Side-chain swaps in a minibinder against a rubrerythrin domain protein

The target is a rubrerythrin diiron-binding domain-containing protein from Thermotoga.

Target sequence: MKVSDILTVAIRLEEEGERFYRELSEHFNGEIKKTFLELADQERIHAEIFRKMSDQENWDEVDSYLAGYAFYEVFPDTSEILRRKDLTLKEVLDIAISVEKDSIILYYELKDGLVNSDAQKTVKKIIDQEKEHLRKLLEMKREST

Starting binder sequence: SEKEKELKKLVLEMIEVVRENFGEEGEKDIQKILKLLEKGNFTGIEHILAKYFREIFLDNQELFELFDKFAELKQ

This is the structural model for those sequences.
Amino acid sequence: MKVSDILTVAIRLEEEGERFYRELSEHFNGEIKKTFLELADQERIHAEIFRKMSDQENWDEVDSYLAGYAFYEVFPDTSEILRRKDLTLKEVLDIAISVEKDSIILYYELKDGLVNSDAQKTVKKIIDQEKEHLRKLLEMKREST
Amino acid sequence: SEKEKELKKLVLEMIEVVRENFGEEGEKDIQKILKLLEKGNFTGIEHILAKYFREIFLDNQELFELFDKFAELKQ
Repeated sequence: MKVSDILTVAIRLEEEGERFYRELSEHFNGEIKKTFLELADQERIHAEIFRKMSDQENWDEVDSYLAGYAFYEVFPDTSEILRRKDLTLKEVLDIAISVEKDSIILYYELKDGLVNSDAQKTVKKIIDQEKEHLRKLLEMKREST
Repeated sequence: SEKEKELKKLVLEMIEVVRENFGEEGEKDIQKILKLLEKGNFTGIEHILAKYFREIFLDNQELFELFDKFAELKQ
């Protein structure tokens, strides 16, 4: 799988993530709503960063072992869950945690495929922000026991 | 090296967690990982773990934390 293919998945993941968090914010109020809106805004910013990377020339090809990297769905189909009137915070947090972990795993692979030092630093910052997202979601889940 | 020693330790820990979750289906890729470990090819190991075992990482916080630590240390 080429770096450009991983970037395509990353952009899609961030775009679906923004939509997901923004839609979730409509189901909750107060601090929970504010948190989901903040996550949505950060996902939008990440998508823009990845789009800029995708538009640049001279992307290095990833090694042959990455050529076997499966291009699969990285965002679950949440349409049925989001239609439910009895949607619980625990249910959406489990989905969000899964997406954040998948993002981190994918972005480590993206970073490994990059040769450009500035691009590597940029992806590292995004990974760190996704880890902060994960930490916050896990805390929210623990508190919602 | 000390870094290499720690990377090997993390790989072995992850393998044990994978065996607990995958059993016989995961064993073929575990054998590939062990071969790569003998060669010190940690990039090849990361690829197999990230690609093949992603679902387990998503559902298992311990395994995810081990992978994150391994990926961070490897660079």

All structures here are computer models, and every effect on binding is predicted from them rather than measured.

What does R54M do in the binder's third helix? It is predicted to destabilize the complex. Arg54 lies against the target's Tyr69 and Asp102, and methionine leaves the binder without a reliably modelled placement. Losing a positive charge beside the acidic Asp102 is a plausible cause. The starting design remains the baseline.

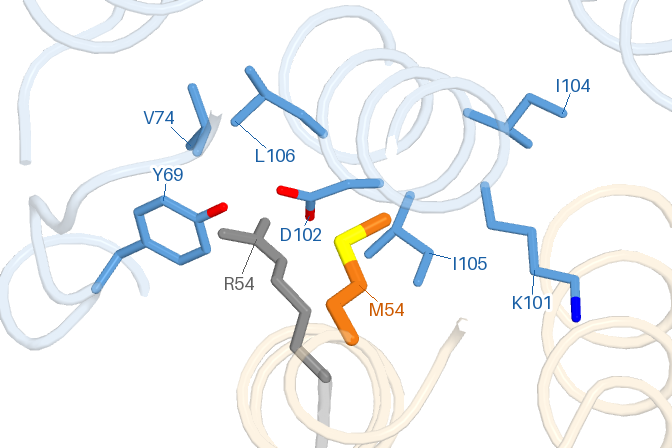
R54M is overlaid on the earlier pose near target Tyr69 and Asp102, with the old side chain gray, the new one orange and target residues blue. In every panel, a dashed line is a polar contact in that particular model; the text follows the consensus of the predictions, so the two can differ.

How does E46Q fare on the same helix? It is expected to help greatly, and becomes the baseline. Glu46 puts a negative charge near the target's Asp112, whereas neutral Gln46 hydrogen-bonds to both Asp112 and neighboring Glu109. Replacing repulsion with hydrogen bonds probably outweighs the links that binder Glu72 loses to target Tyr108 and Lys124.

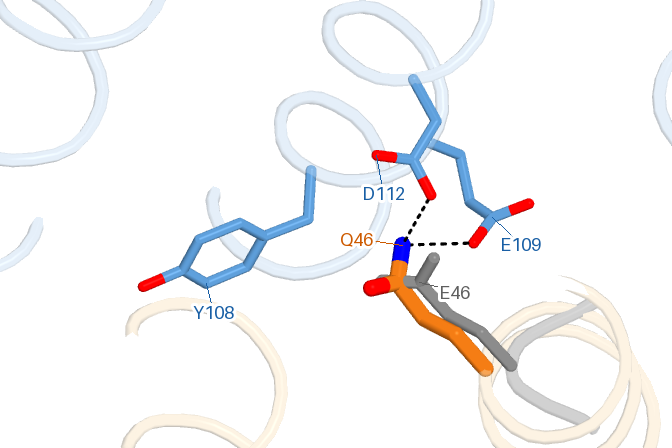
E46Q is shown with target Tyr108, Glu109 and Asp112.

What happens when F57A+L63A trims two side chains? The pair is predicted to stabilize the complex and is carried forward. In helix 3, Phe57 rests on target Ile105, while Ala57 instead makes a backbone hydrogen bond to target Lys101. Position 63, in helix 4, has no lasting target contact either way. Neither swap is tested alone, so the credit cannot be divided.

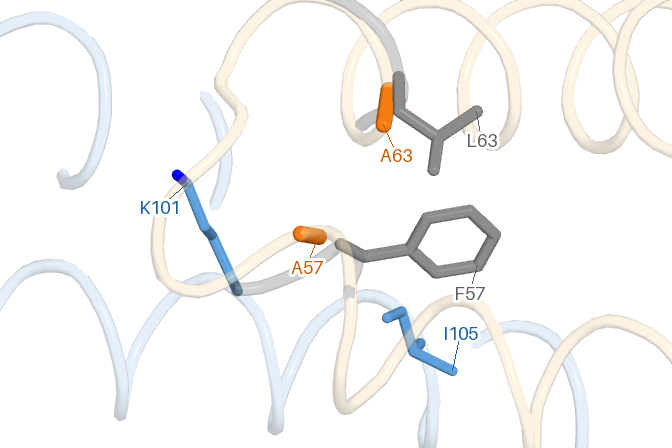
F57A+L63A is shown with target Lys101 and Ile105.

Does reversing a charge in helix 2 with K35E matter? Predicted binding hardly changes, and the baseline stays. Neither lysine nor glutamate here keeps contact with the target, which probably explains the indifference.

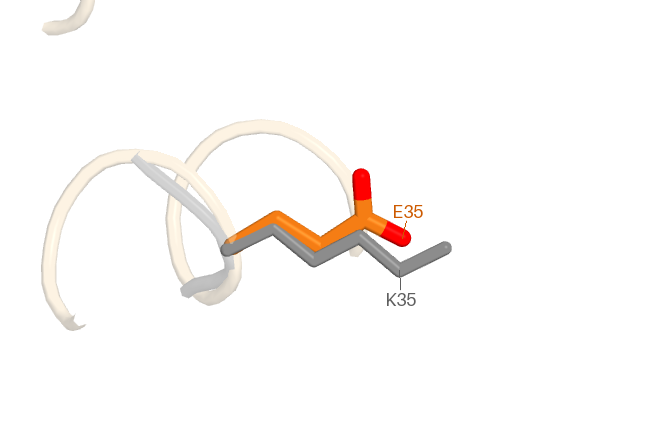
K35E is shown with no target residue close enough to draw.

What comes of A71R in helix 4? It is expected to hurt badly and is dropped. Ala71 sits against target Tyr108. Arginine keeps that contact, hydrogen-bonds to the tyrosine's backbone and forms salt bridges with target Glu109 and Asp112, while binder His47 loses touch with target Leu66. These mostly favorable contacts do not explain the result, though the site may have little room for a long side chain.

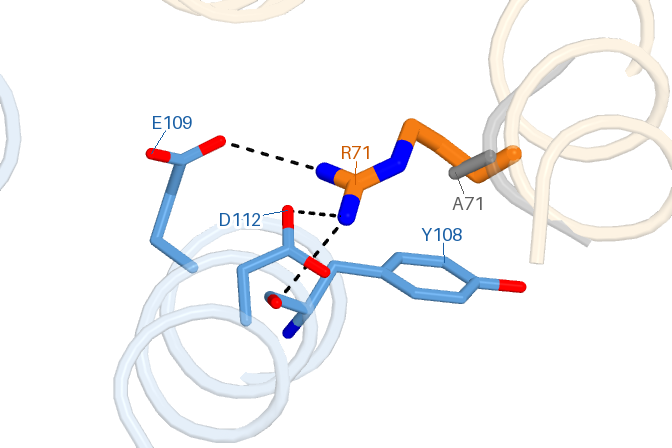
A71R is shown with target Tyr108, Glu109 and Asp112.

Where does A50V+L58K take the design? The prediction is a more stable complex, and both helix 3 swaps join the baseline. Ala50 touches target Glu109, and the branched valine also reaches the hydrophobic Ile105. Leu58 rests on target Ser98, whereas Lys58 only grazes Ser98 and Lys101. Binder Phe64 also regains contact with Ile105. Better packing there may contribute, but this round does not separate the swaps.

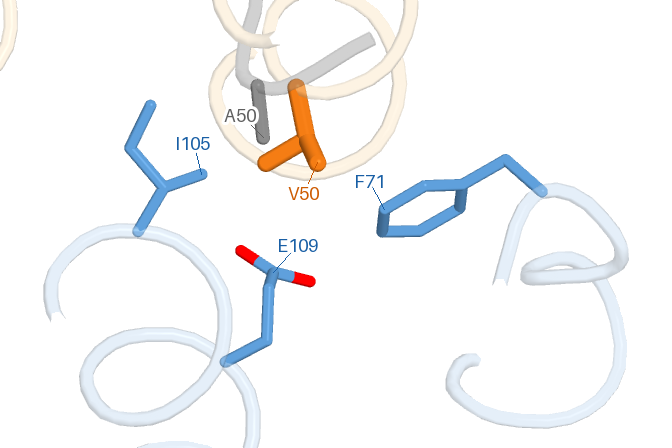
A50V is shown with target Phe71, Ile105 and Glu109.

What about Q75N at the binder's tip? It is predicted to be neutral and is not kept. Gln75 lies along target Lys111 and hydrogen-bonds to it, while the shorter asparagine just brushes Lys111 and Asp112. That terminal hydrogen bond seems to be worth little.

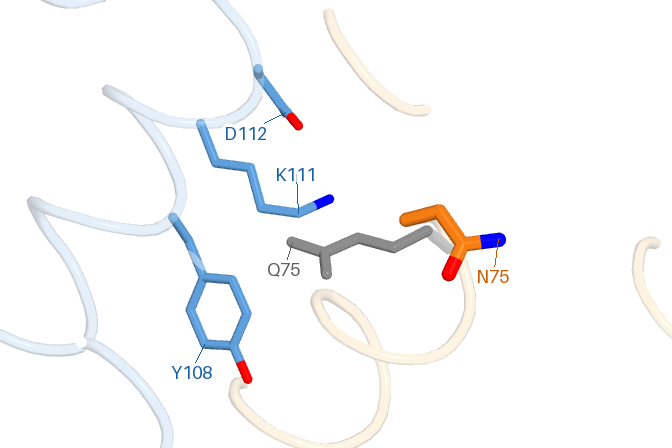
Q75N is shown with target Tyr108, Lys111 and Asp112.

How does the interface take the larger side chains of V50M+A71W? Together they are predicted to destabilize the complex, so the baseline holds. Met50 touches the same target residues as valine, Ile105 and Glu109. Trp71 keeps target Tyr108, reaches Lys111, Lys124 and Ile127, and hydrogen-bonds to Asp112. The added contacts do not account for the loss, although trouble with bulk at 71 would fit the arginine result.

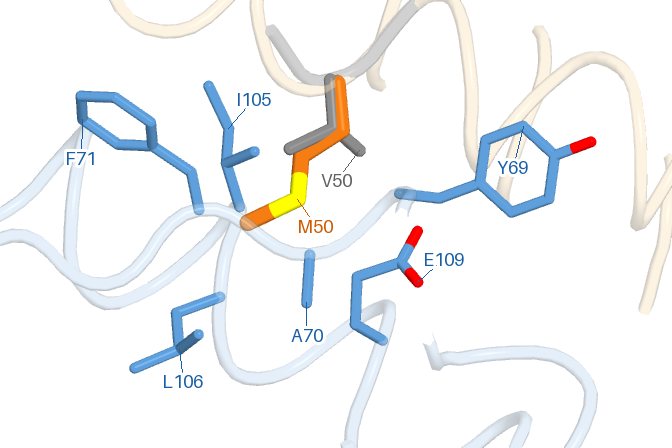
V50M is shown with target Tyr69, Phe71, Ile105 and Glu109.

What is the effect of V50R+E72M? This pair is expected to hurt and is set aside. Arg50 retains valine's partners and adds target Tyr69. In helix 4, Met72 removes a negative charge near target Asp128 but gives up glutamate's salt bridge to target Lys131. The missing bridge could be responsible, as could a charged group beside the target's hydrophobic Ile105.

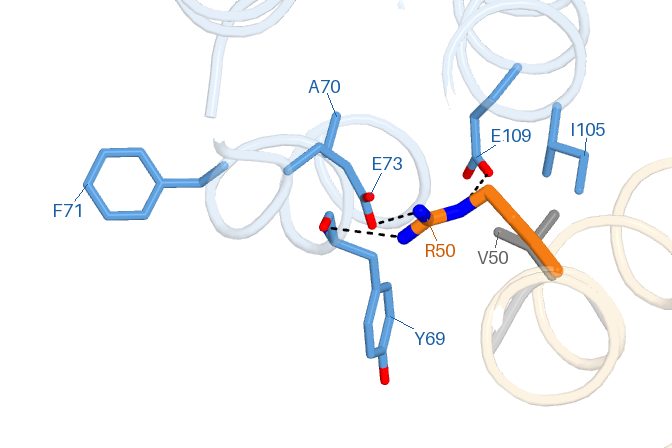
V50R is shown with target Tyr69, Glu73, Ile105 and Glu109.

And if the tip takes threonine, with Q75T? Modelled stability is about level, so Gln75 stays. Like asparagine, threonine loses the hydrogen bond to target Lys111 and only skims Lys111 and Asp112, again suggesting a tolerant position.

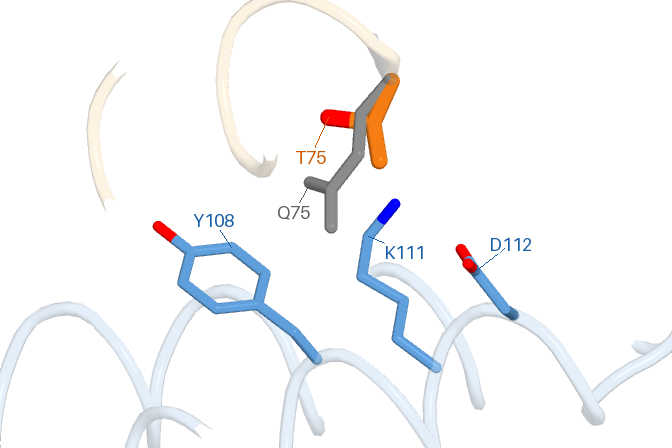
Q75T is shown with target Tyr108, Lys111 and Asp112.

What follows from V50A+A57S? No real change in binding is expected, and the baseline is retained. Ala50 keeps target Glu109 but loses Ile105, as binder Arg54 also loses Ile105. Ser57 preserves the backbone hydrogen bond to target Lys101. Valine therefore looks dispensable in this setting, a reason for caution in crediting it with the earlier gain.

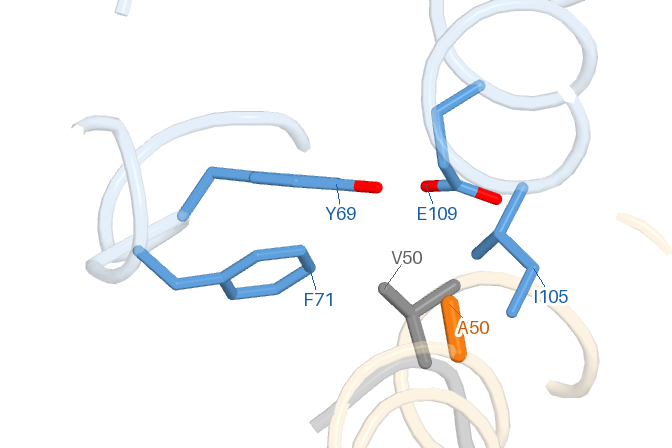
V50A is shown with target Tyr69, Phe71, Ile105 and Glu109.

Does N60D, in the loop between helices 3 and 4, make a difference? The prediction is essentially unchanged, and the swap is left out. Both residues make only glancing contact with target Lys101, apparently too little for the new negative charge to count.

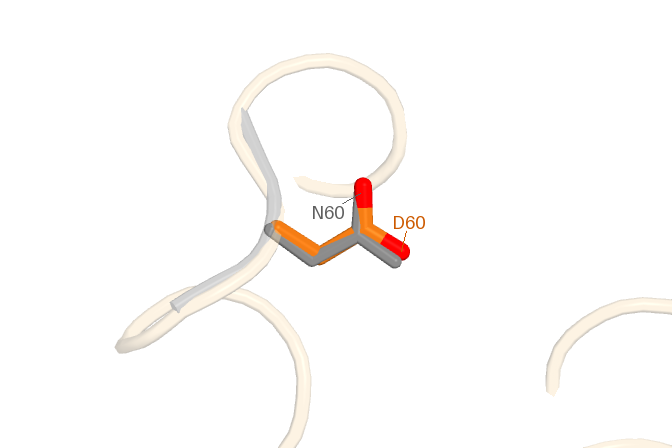
N60D is shown with no target residue close enough to draw.

How do two aromatic rings, T43F+A71Y, perform? They are predicted to destabilize the complex severely and are not adopted. In helix 3, Thr43 scarcely reaches target Asp112, whereas Phe43 presses a nonpolar ring against that charged residue. Tyr71 contacts target Tyr108, as alanine already does. Either swap could be costly, the first by shielding a charge from water and the second by crowding.

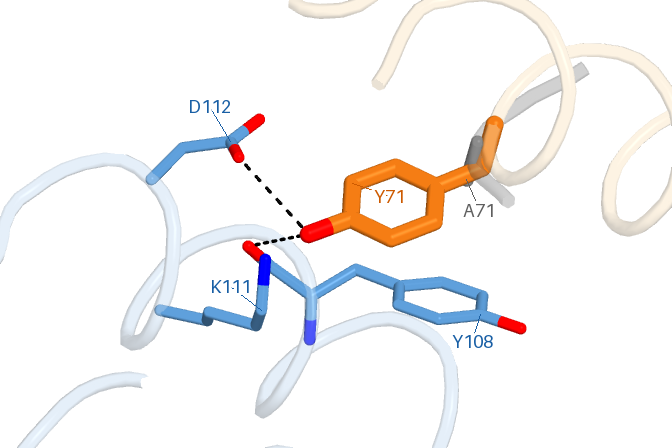
A71Y is shown with target Tyr108, Lys111 and Asp112.

What does F53D+Q61I bring? It is expected to hurt greatly, leaving the baseline in place. In helix 3, Phe53 only brushes target Ile105, while Asp53 forms a salt bridge with target Lys101. In helix 4, Ile61 trades glutamine's hydrogen bond to Lys101 for contact with target Leu138. The binder shifts, and its Gln46 loses both hydrogen bonds. The new local contacts may thus come at the expense of the wider fit.

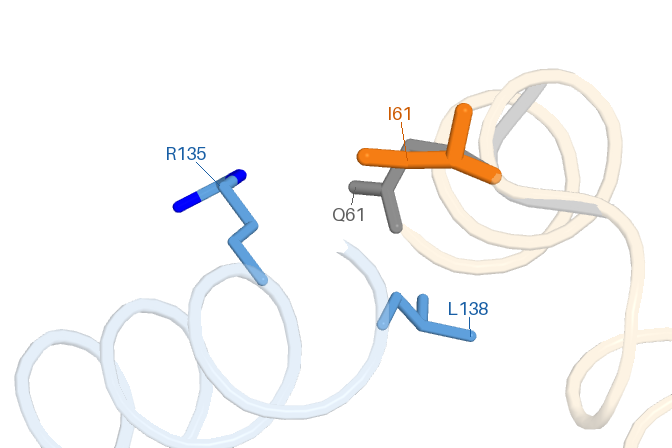
Q61I is shown near target Arg135 and Leu138, with the old binder overlaid on the new pose.

What if D68A+E72L removes two acids from helix 4? The swaps are predicted to destabilize the complex, so both acids stay. Asp68 hydrogen-bonds to target Tyr108, and both Asp68 and Glu72 form salt bridges with target Lys131. Their nonpolar replacements make only faint contact. Losing those bonds probably costs more than is gained by easing repulsion from target Asp128.

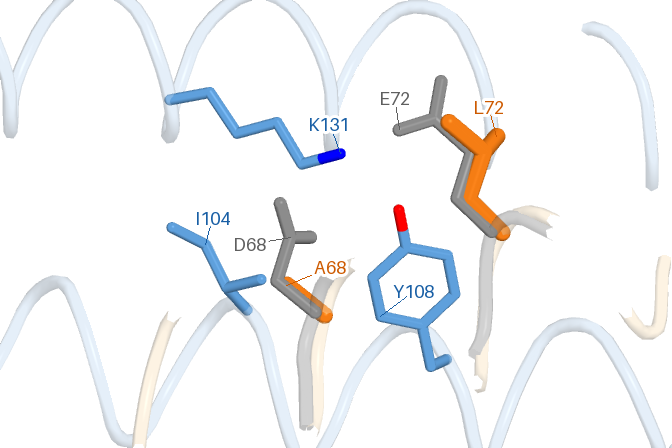
D68A+E72L is shown with target Ile104, Tyr108 and Lys131.

How does H47F compare in helix 3? It comes out about even in predicted stability and is not kept. His47 lies against target Tyr65 and Tyr69 and hydrogen-bonds to Glu109, while phenylalanine keeps only Tyr65. A ring against that tyrosine may be enough here.

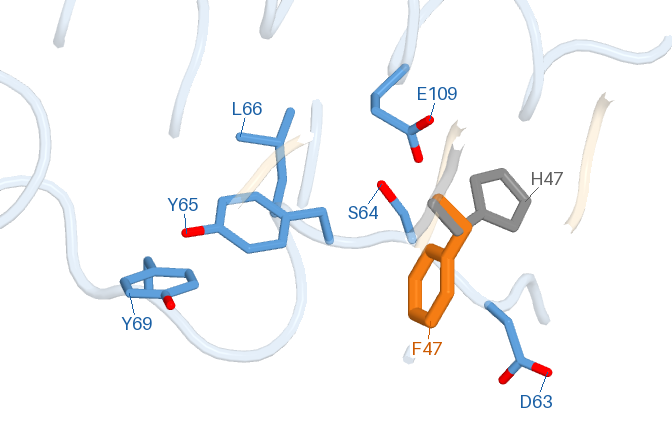
H47F is shown with target Tyr65, Leu66, Tyr69 and Glu109.

The best design overall carries E46Q+A50V+F57A+L58K+L63A and is predicted to form a far more stable complex than the starting binder.

Its sequence: SEKEKELKKLVLEMIEVVRENFGEEGEKDIQKILKLLEKGNFTGIQHILVKYFREIAKDNQEAFELFDKFAELKQ

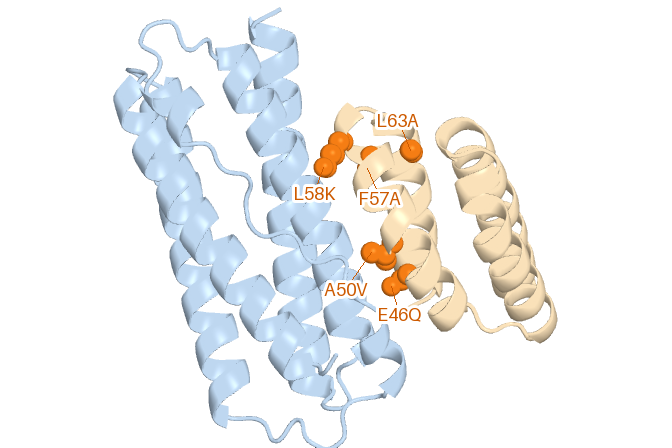
The whole final complex is shown with the target pale blue, the binder pale orange and side chains that differ from the start as orange spheres.

The predictions favor a binder that meets this target with helices 3 and 4. The clearest preference is for a neutral hydrogen-bonding residue, Gln46, facing target Glu109 and Asp112. They also favor positive Arg54 beside target Asp102, and acids at 68 and 72 near target Lys131. In the modelled interface, binder Val50, Phe64 and Phe67 cover target Ile105, Gln61 and the backbone of Ala57 hydrogen-bond to target Lys101, and Lys74 pairs with target Asp112. Small residues suit binder positions 50 and 57, either ring tried serves at 47, and positions 35, 60 and 75 tolerate the swaps tested.

The predictions argue against an acid at 46, methionine at 54, stripping both acids from 68 and 72, and combining Asp53 with Ile61. They also favor keeping Ala71 small against target Tyr108: every larger residue there appears in a poorer design, even when it adds contacts, though only arginine is tested alone.